The target is a MerR family transcriptional regulator from Aeromicrobium, possibly just one domain of it, and the binder is a 114-residue nanobody.

Target sequence: MADPHEAAEAEPTPGEGLTWGVSAAADQLGVATSTLRTWDRRYDVGPAFRTTGGHRRYSAADIDRVRRMADLIDAGATPESAARVVLDAVPPVE

Starting nanobody: QVQLVETGGGLVQPGGSLRLSCTASGFTFGYSFATWYRQAPGKQRELVAVIWTSDGSTNYTDSVRGRFTISRDNTKNMVYLQMNSLKPEDTAVYYCNVGRVGSWGQGTQVTVSS

Co-folded model of the target and the binder:
């Protein structure tokens, strides 16, 4: 069961809008907190921001990137290939 | 049920180009991304390219970056893969997919040989 204190922690970050801790982000994504930490540590798919105490803060964009990784893995990609794909996405030509 | 049909493969010399097409039809509720995979004989199917429907962003596996371009026409449920500067290593059966559809089409064979 997720820690209710961490799961409820949403706060603004300068330039990022609202952010969520790892438990709240995991709840939104439907994955384990250990999965989010592993993807950040092993594959660099995680938040750009941490608190002064070192705690991960996921922005909406960070959550979207993690969701894209999860979707690709469910569709048959390896975690390594999915991570590379979500980290270096090329913006559309407009 | 979604049906996937890949076309546009063929035999081409090294350095040549091909454009693959993918038609997704059937009972479709929309998808958040489309992909191309390929499978060479004796190897596992590998991800080649992805396009995200929300913002149109794309990405590619390292071996094809700069040579292949994925695109889509969301009004016609068409997904494309433009392949330039083809190499013998690109020889494979190519498959498309849309979202998390659990079935595959028959694929289209691309053979790059002199």

The site lies near the target's C-terminus. It takes in the helical residues R68, D71, L72, D74, A75, S81, V85 and D88, along with the loop residues G76, A77 and A89 to P92. Numbering is sequential along each chain, with no antibody scheme applied. All structures and outcomes here were computed, and none was measured in an assay.

### Mutant 1: N59->L

The model suggests that N59->L, in the binder's CDR2, left affinity lower than before. The starting nanobody had no reliable docked position, and trading a polar amide for a hydrophobic side chain did not supply one. With no contacts to compare, the start remained the current lead.

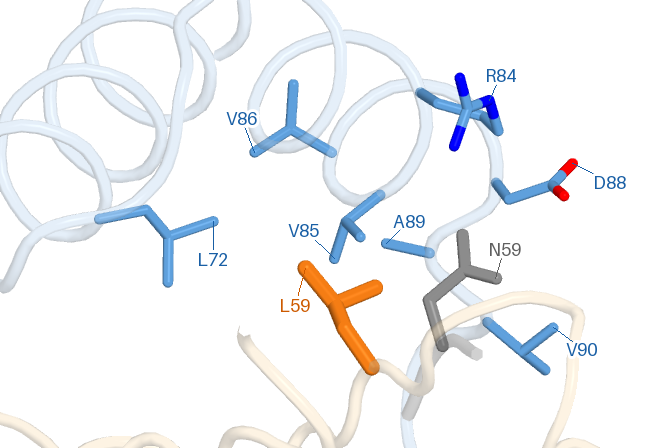
N59->L near target V85, A89 and V90, with the old side chain in gray, the new one in orange and target residues in blue. The close-ups each come from a single predicted structure, whose polar contacts are dashed; the text goes by what most predictions agree on, which may be fewer bonds.

### Mutant 2: S57->V

S57->V likely left complex formation unaffected. This CDR2 substitution replaced a small hydroxyl with a branched hydrocarbon, but the binding mode stayed unresolved and valine was not kept.

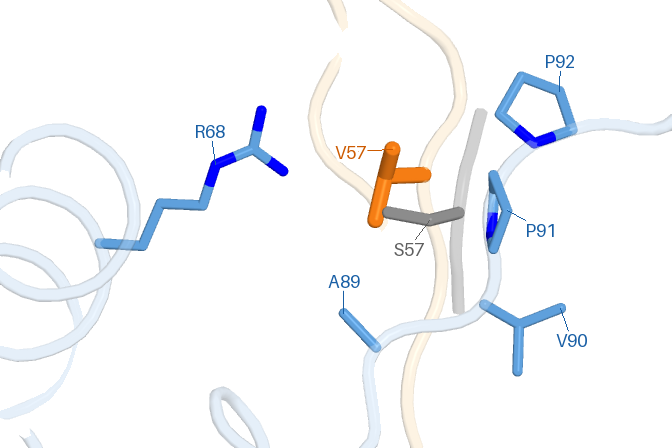
S57->V with target R68 and A89 to P92.

### Mutant 3: W52->E

Honestly, the W52->E mutant looked like a step backward in the prediction. It swapped a large CDR2 aromatic for a negative charge. Neither version docked convincingly, so I can't tie the loss to a contact.

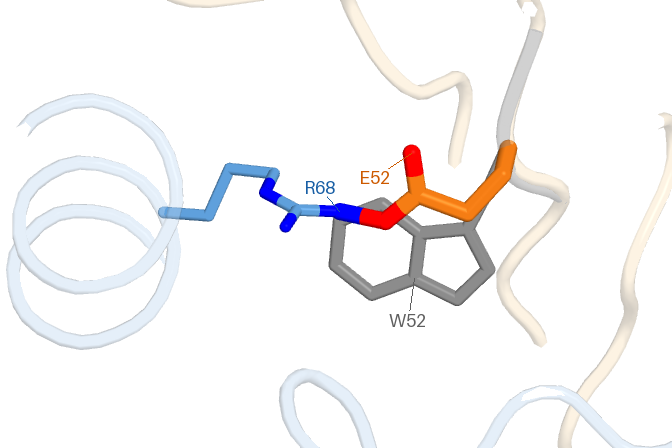
W52->E near target R68, with the old binder overlaid on the new pose.

### Mutant 4: W52->I

Owing to W52->I, the modelled complex weakened. Placement was again uncertain. Isoleucine is still hydrophobic, which suggests that tryptophan offered something more, perhaps its broad, flat ring.

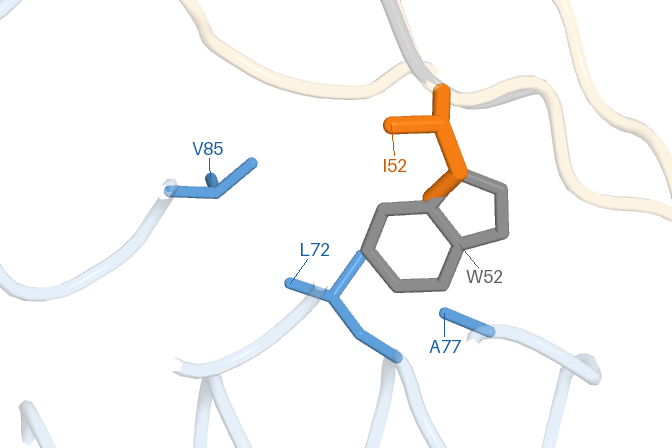
W52->I near target L72, A77 and V85, with the old binder overlaid on the new pose.

### Mutant 5: F33->P/N59->L

The model suggests that F33->P/N59->L lowered affinity. The pair put a rigid proline into CDR1 and repeated the CDR2 leucine, without producing a trustworthy interface. Leucine had already fared worse alone, so proline cannot be singled out for blame.

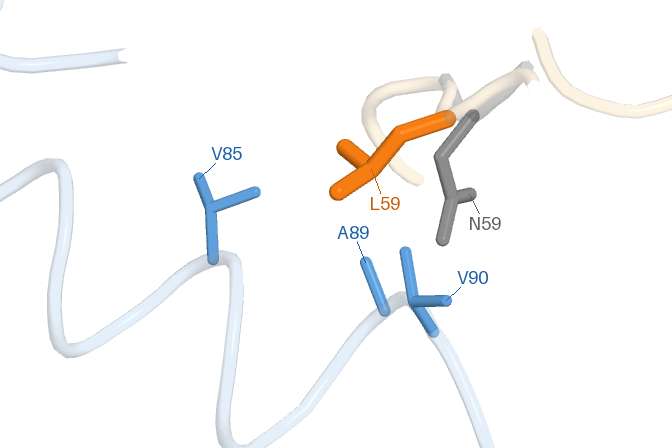
N59->L near target V85, A89 and V90, with the old binder overlaid on the new pose.

### Mutant 6: W52->K

W52->K likely disfavored complex formation. There were still no dependable contacts to read. Acidic, aliphatic and basic replacements had now all fallen short of W52, so losing the ring seems a better explanation than any particular charge.

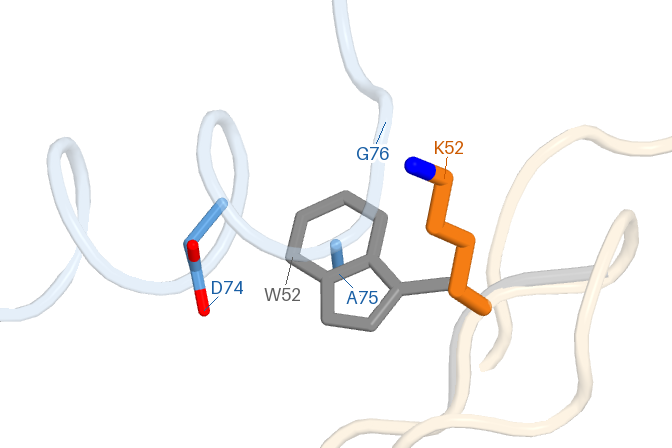
W52->K near target D74, A75 and G76, with the old binder overlaid on the new pose.

### Mutant 7: T35->P/T58->I

Going by the prediction, the T35->P/T58->I mutant looked like a wash. It removed a hydroxyl from both CDR1 and CDR2, and the binder's orientation stayed in doubt. Both threonines were retained.

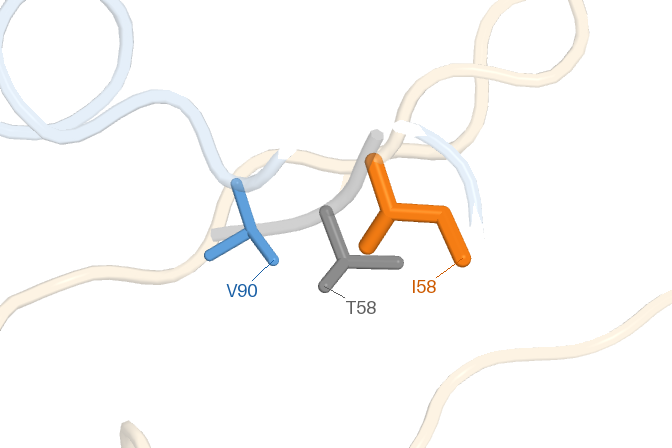
T58->I beside target V90.

### Mutant 8: S57->I

With S57->I, predicted binding stayed about as before. As with valine, extra hydrocarbon at this position did not settle the nanobody on the target, so serine stayed.

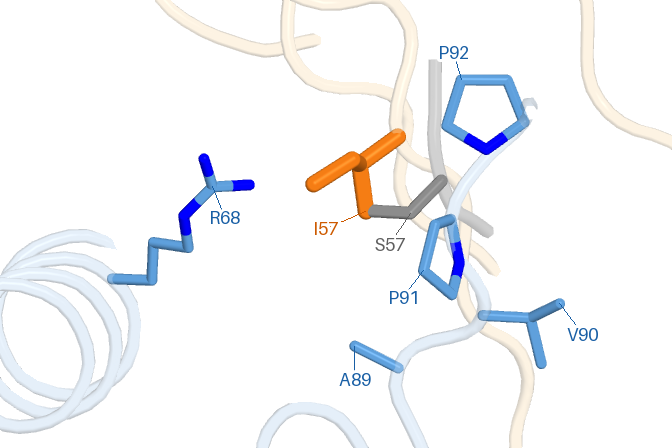
S57->I with target R68 and A89 to P92.

### Mutant 9: F33->M/T35->P

The model suggests that F33->M/T35->P left affinity where it was. A flexible methionine and a proline in CDR1 gave no well-defined complex, and neither was kept. A tie between two poorly docked designs says little about what a real interface would tolerate.

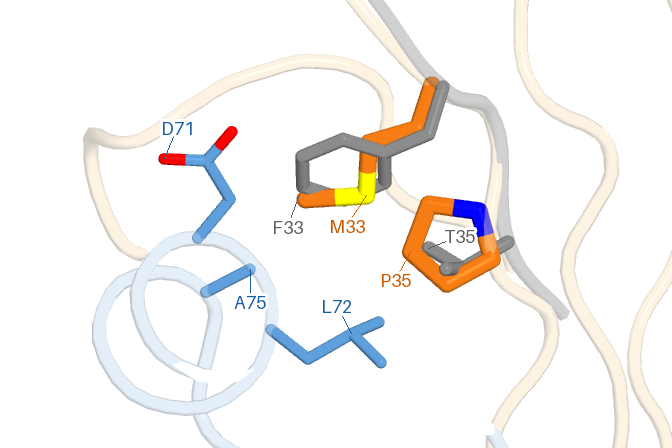
F33->M/T35->P with target D71, L72 and A75.

### Mutant 10: D55->G

D55->G likely disfavored complex formation. It removed a negative charge from CDR2 and allowed the backbone more freedom. Either could have mattered, but the docking was too uncertain to tell, and the start was still the current lead.

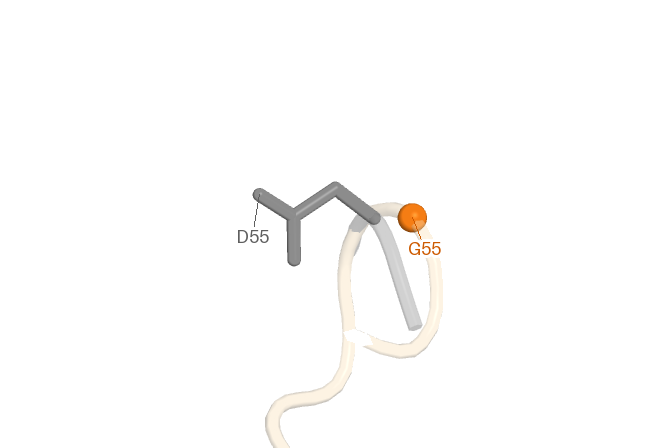
D55->G with the old binder overlaid on the new pose and no target residue near enough to draw.

### Mutant 11: G99->N

The G99->N mutant looked like an improvement in the prediction and became the current lead. The new CDR3 asparagine had no consistent contact with the target, so contacts don't explain the gain. One possibility is that replacing glycine restricted the loop's shape.

The nanobody did now have an interpretable pose. Its F33 lay against target D71, L72 and A75, its W52 lay against R68, L72 and V86, and its S57 hydrogen-bonded to R68.

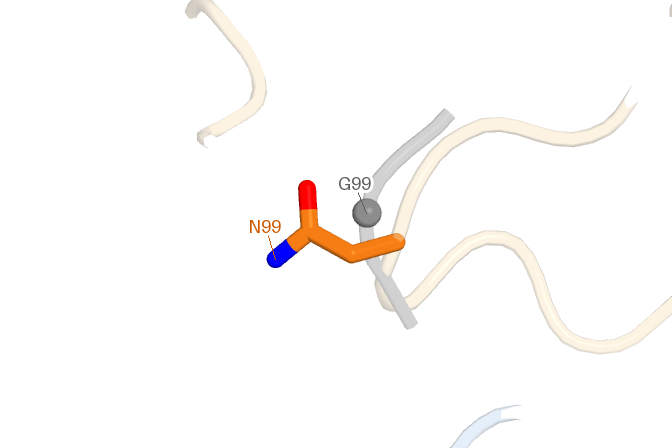
G99->N, with no target residue near enough to draw.

### Mutant 12: F33->M/W52->Q

Owing to F33->M/W52->Q, the modelled complex weakened sharply. Both binder aromatics had been covering target L72 and its neighbors, and without them the pose could no longer be trusted. Polar glutamine is probably a poor substitute for tryptophan over a leucine and a valine. That fits the earlier W52 results, although this pair cannot separate the two effects.

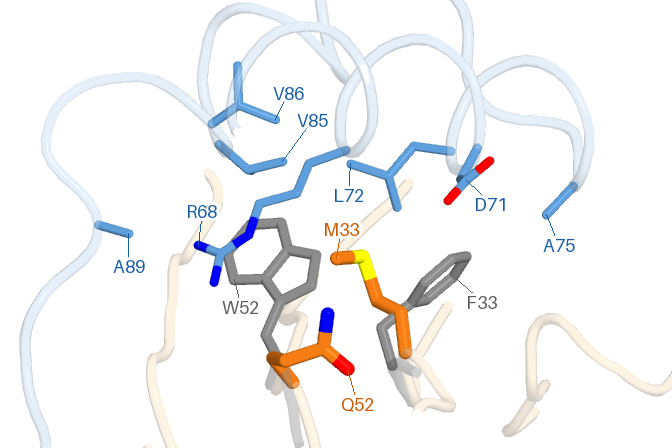
F33->M/W52->Q laid onto the earlier design's pose, with target R68, D71, L72, A75 and V86 among the residues drawn.

### Mutant 13: T35->R/S57->A

The model suggests that T35->R/S57->A left affinity far lower than before, and the defined binding mode was lost. The binder's T35 had only grazed target L72, and a long, charged arginine may not fit beside that hydrophobic residue. Alanine also lacks the hydroxyl with which S57 had bonded to target R68. Either change, or both, could have been responsible.

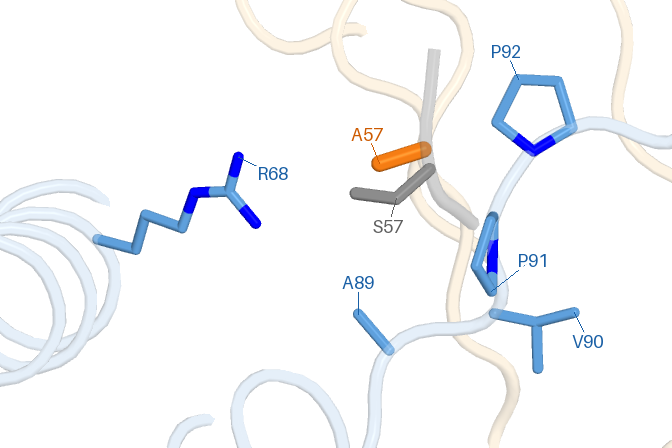
S57->A laid onto the earlier design's pose, with target R68 and A89 to P92.

### Mutant 14: F33->V/S57->Q

F33->V/S57->Q likely favored complex formation by a wide margin, and it became the current lead. The smaller V33 still rested on target D71 and L72 but gave up A75. Q57 kept the hydrogen bond to target R68 and added one to the V90 backbone, plausibly because glutamine reaches farther and can both donate and accept.

The rest of the interface shifted too. The binder's S32 gained a hydrogen bond to target D71, while framework Y37 bonded to the A75 backbone and settled against G76. In exchange, binder T58 lost its backbone pairing with target V90, and binder N59 lost its bond to the L87 backbone and its contact with A89. The smaller side chain at 33 may have let the nanobody seat differently, but neither substitution was tested alone, so they share the credit.

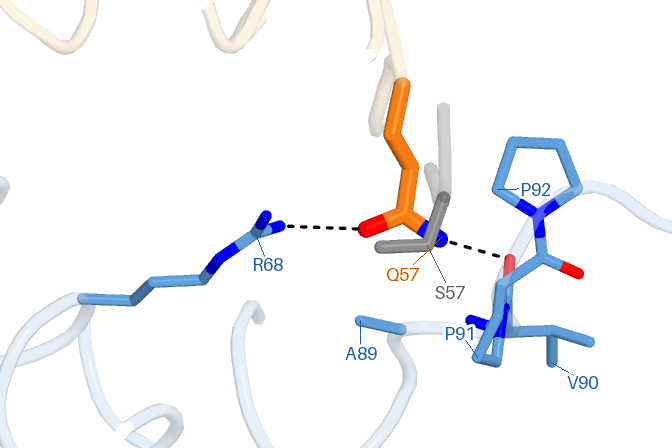
S57->Q with target R68 and A89 to P92.

### Mutant 15: N99->Y

Honestly, the N99->Y mutant looked like a big step backward in the model. In the current lead, the binder's N99 had come to rest against target D71, D74 and A75. With tyrosine there, the nanobody had no dependable placement, perhaps because the ring was too bulky to sit so close to the helix.

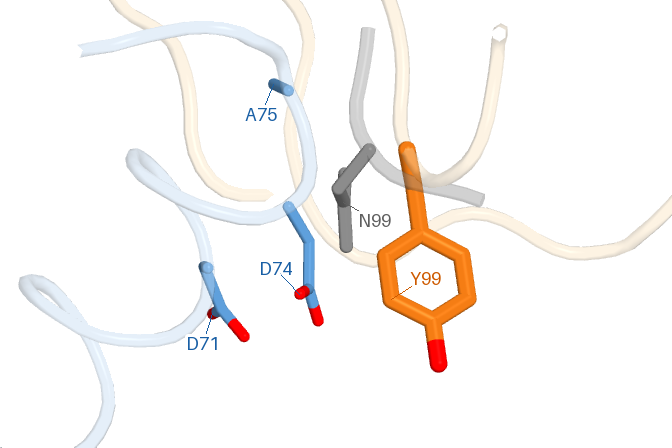
N99->Y with target D71, D74 and A75.

### Mutant 16: N59->G

Owing to N59->G, the predicted complex weakened. The binder's N59 had leaned on target V85, which glycine only brushed. Elsewhere, binder W52 picked up target V86 and A89, and T58 regained its backbone bond with V90. However, binder Q57 lost its bond to target R68, and N97 came off A75. I infer that a side chain at 59 helped hold the better arrangement, and asparagine stayed.

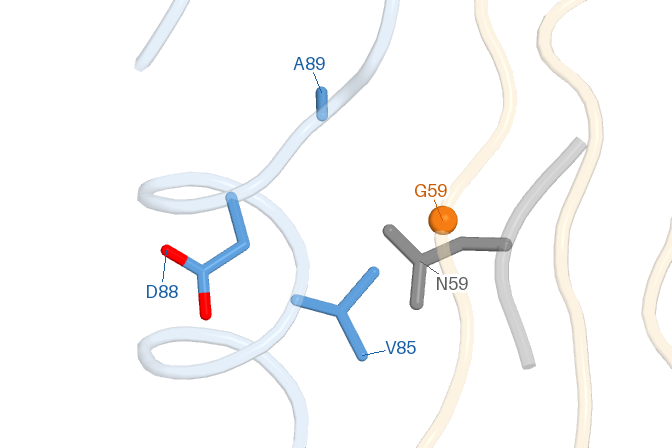
N59->G with target V85, D88 and A89.

### Mutant 17: N99->R

The model suggests that N99->R cut affinity drastically. A positive charge might seem a natural partner for target D71 and D74, but the close fit of asparagine gave way to an unresolved pose. Since tyrosine did the same, limited room looks more important here than charge pairing.

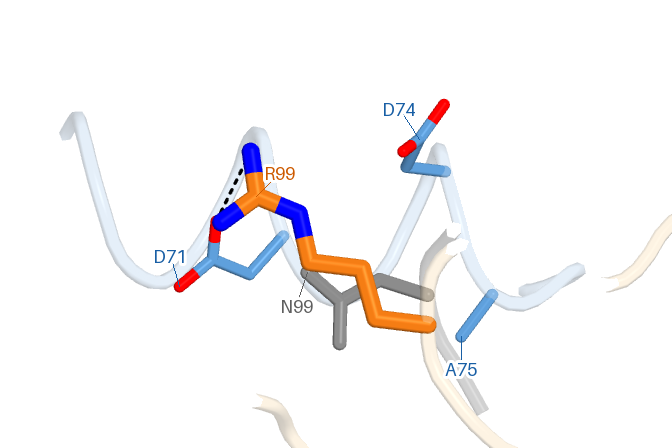
N99->R with target D71, D74 and A75.

### Mutant 18: T35->V/N59->T

T35->V/N59->T likely favored complex formation, and it took over as the current lead. The binder's V35 made the same glancing contact with target L72 and A75 as threonine had, and T59 sat on V85 as asparagine had. The unchanged partners leave the gain unexplained. Both substitutions put somewhat less polar groups beside hydrophobic target residues, which may have helped, but their effects were not separated.

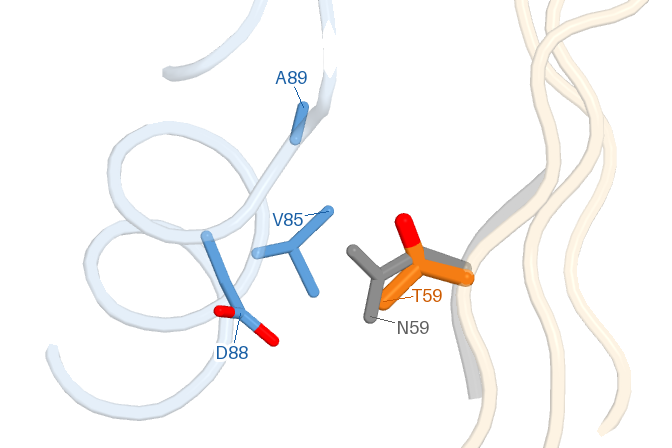
N59->T with target V85, D88 and A89.

### The final design

The best design overall carried F33->V/T35->V/S57->Q/N59->T/G99->N. Its predicted binding was far better than that of the start, and its interface was modelled with confidence.

Final sequence: QVQLVETGGGLVQPGGSLRLSCTASGFTFGYSVAVWYRQAPGKQRELVAVIWTSDGQTTYTDSVRGRFTISRDNTKNMVYLQMNSLKPEDTAVYYCNVNRVGSWGQGTQVTVSS

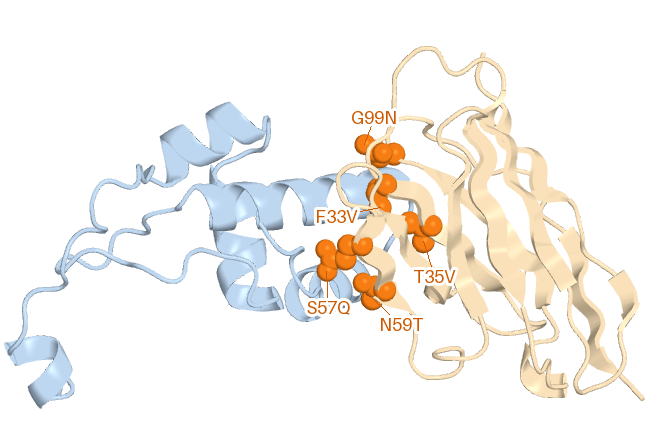
The final complex, with the target in pale blue, the binder in pale orange and side chains that differ from the start as orange spheres.

### What this target wants

The predictions favor a hydrophobic center over target L72 and V85. Binder V33, V50 and W52 covered L72, while L47, V50 and T59 covered V85. Tryptophan looks worth keeping at 52, and compact, branched side chains suited 33, 35 and 59 in the combinations tested.

Around that center, the models favor polar partners. Target R68 took a salt bridge from binder D55 and hydrogen bonds from S54 and Q57, with Q57 also reaching the V90 backbone. On the acidic side, binder S32 bonded to target D71, the R100 backbone bonded to D74, and a small, neutral N99 fitted against both. The framework contributed as well: Y37 bonded to the backbone of target A75 and A77, and both Y37 and W104 lay over G76.

The predictions argue against replacing W52, putting glycine at 55 or 59, or placing a large side chain at 99, even one with a complementary charge. Leucine at 59 also fared worse, though only before there was a settled pose, and arginine at 35 with alanine at 57 is best avoided as a pair.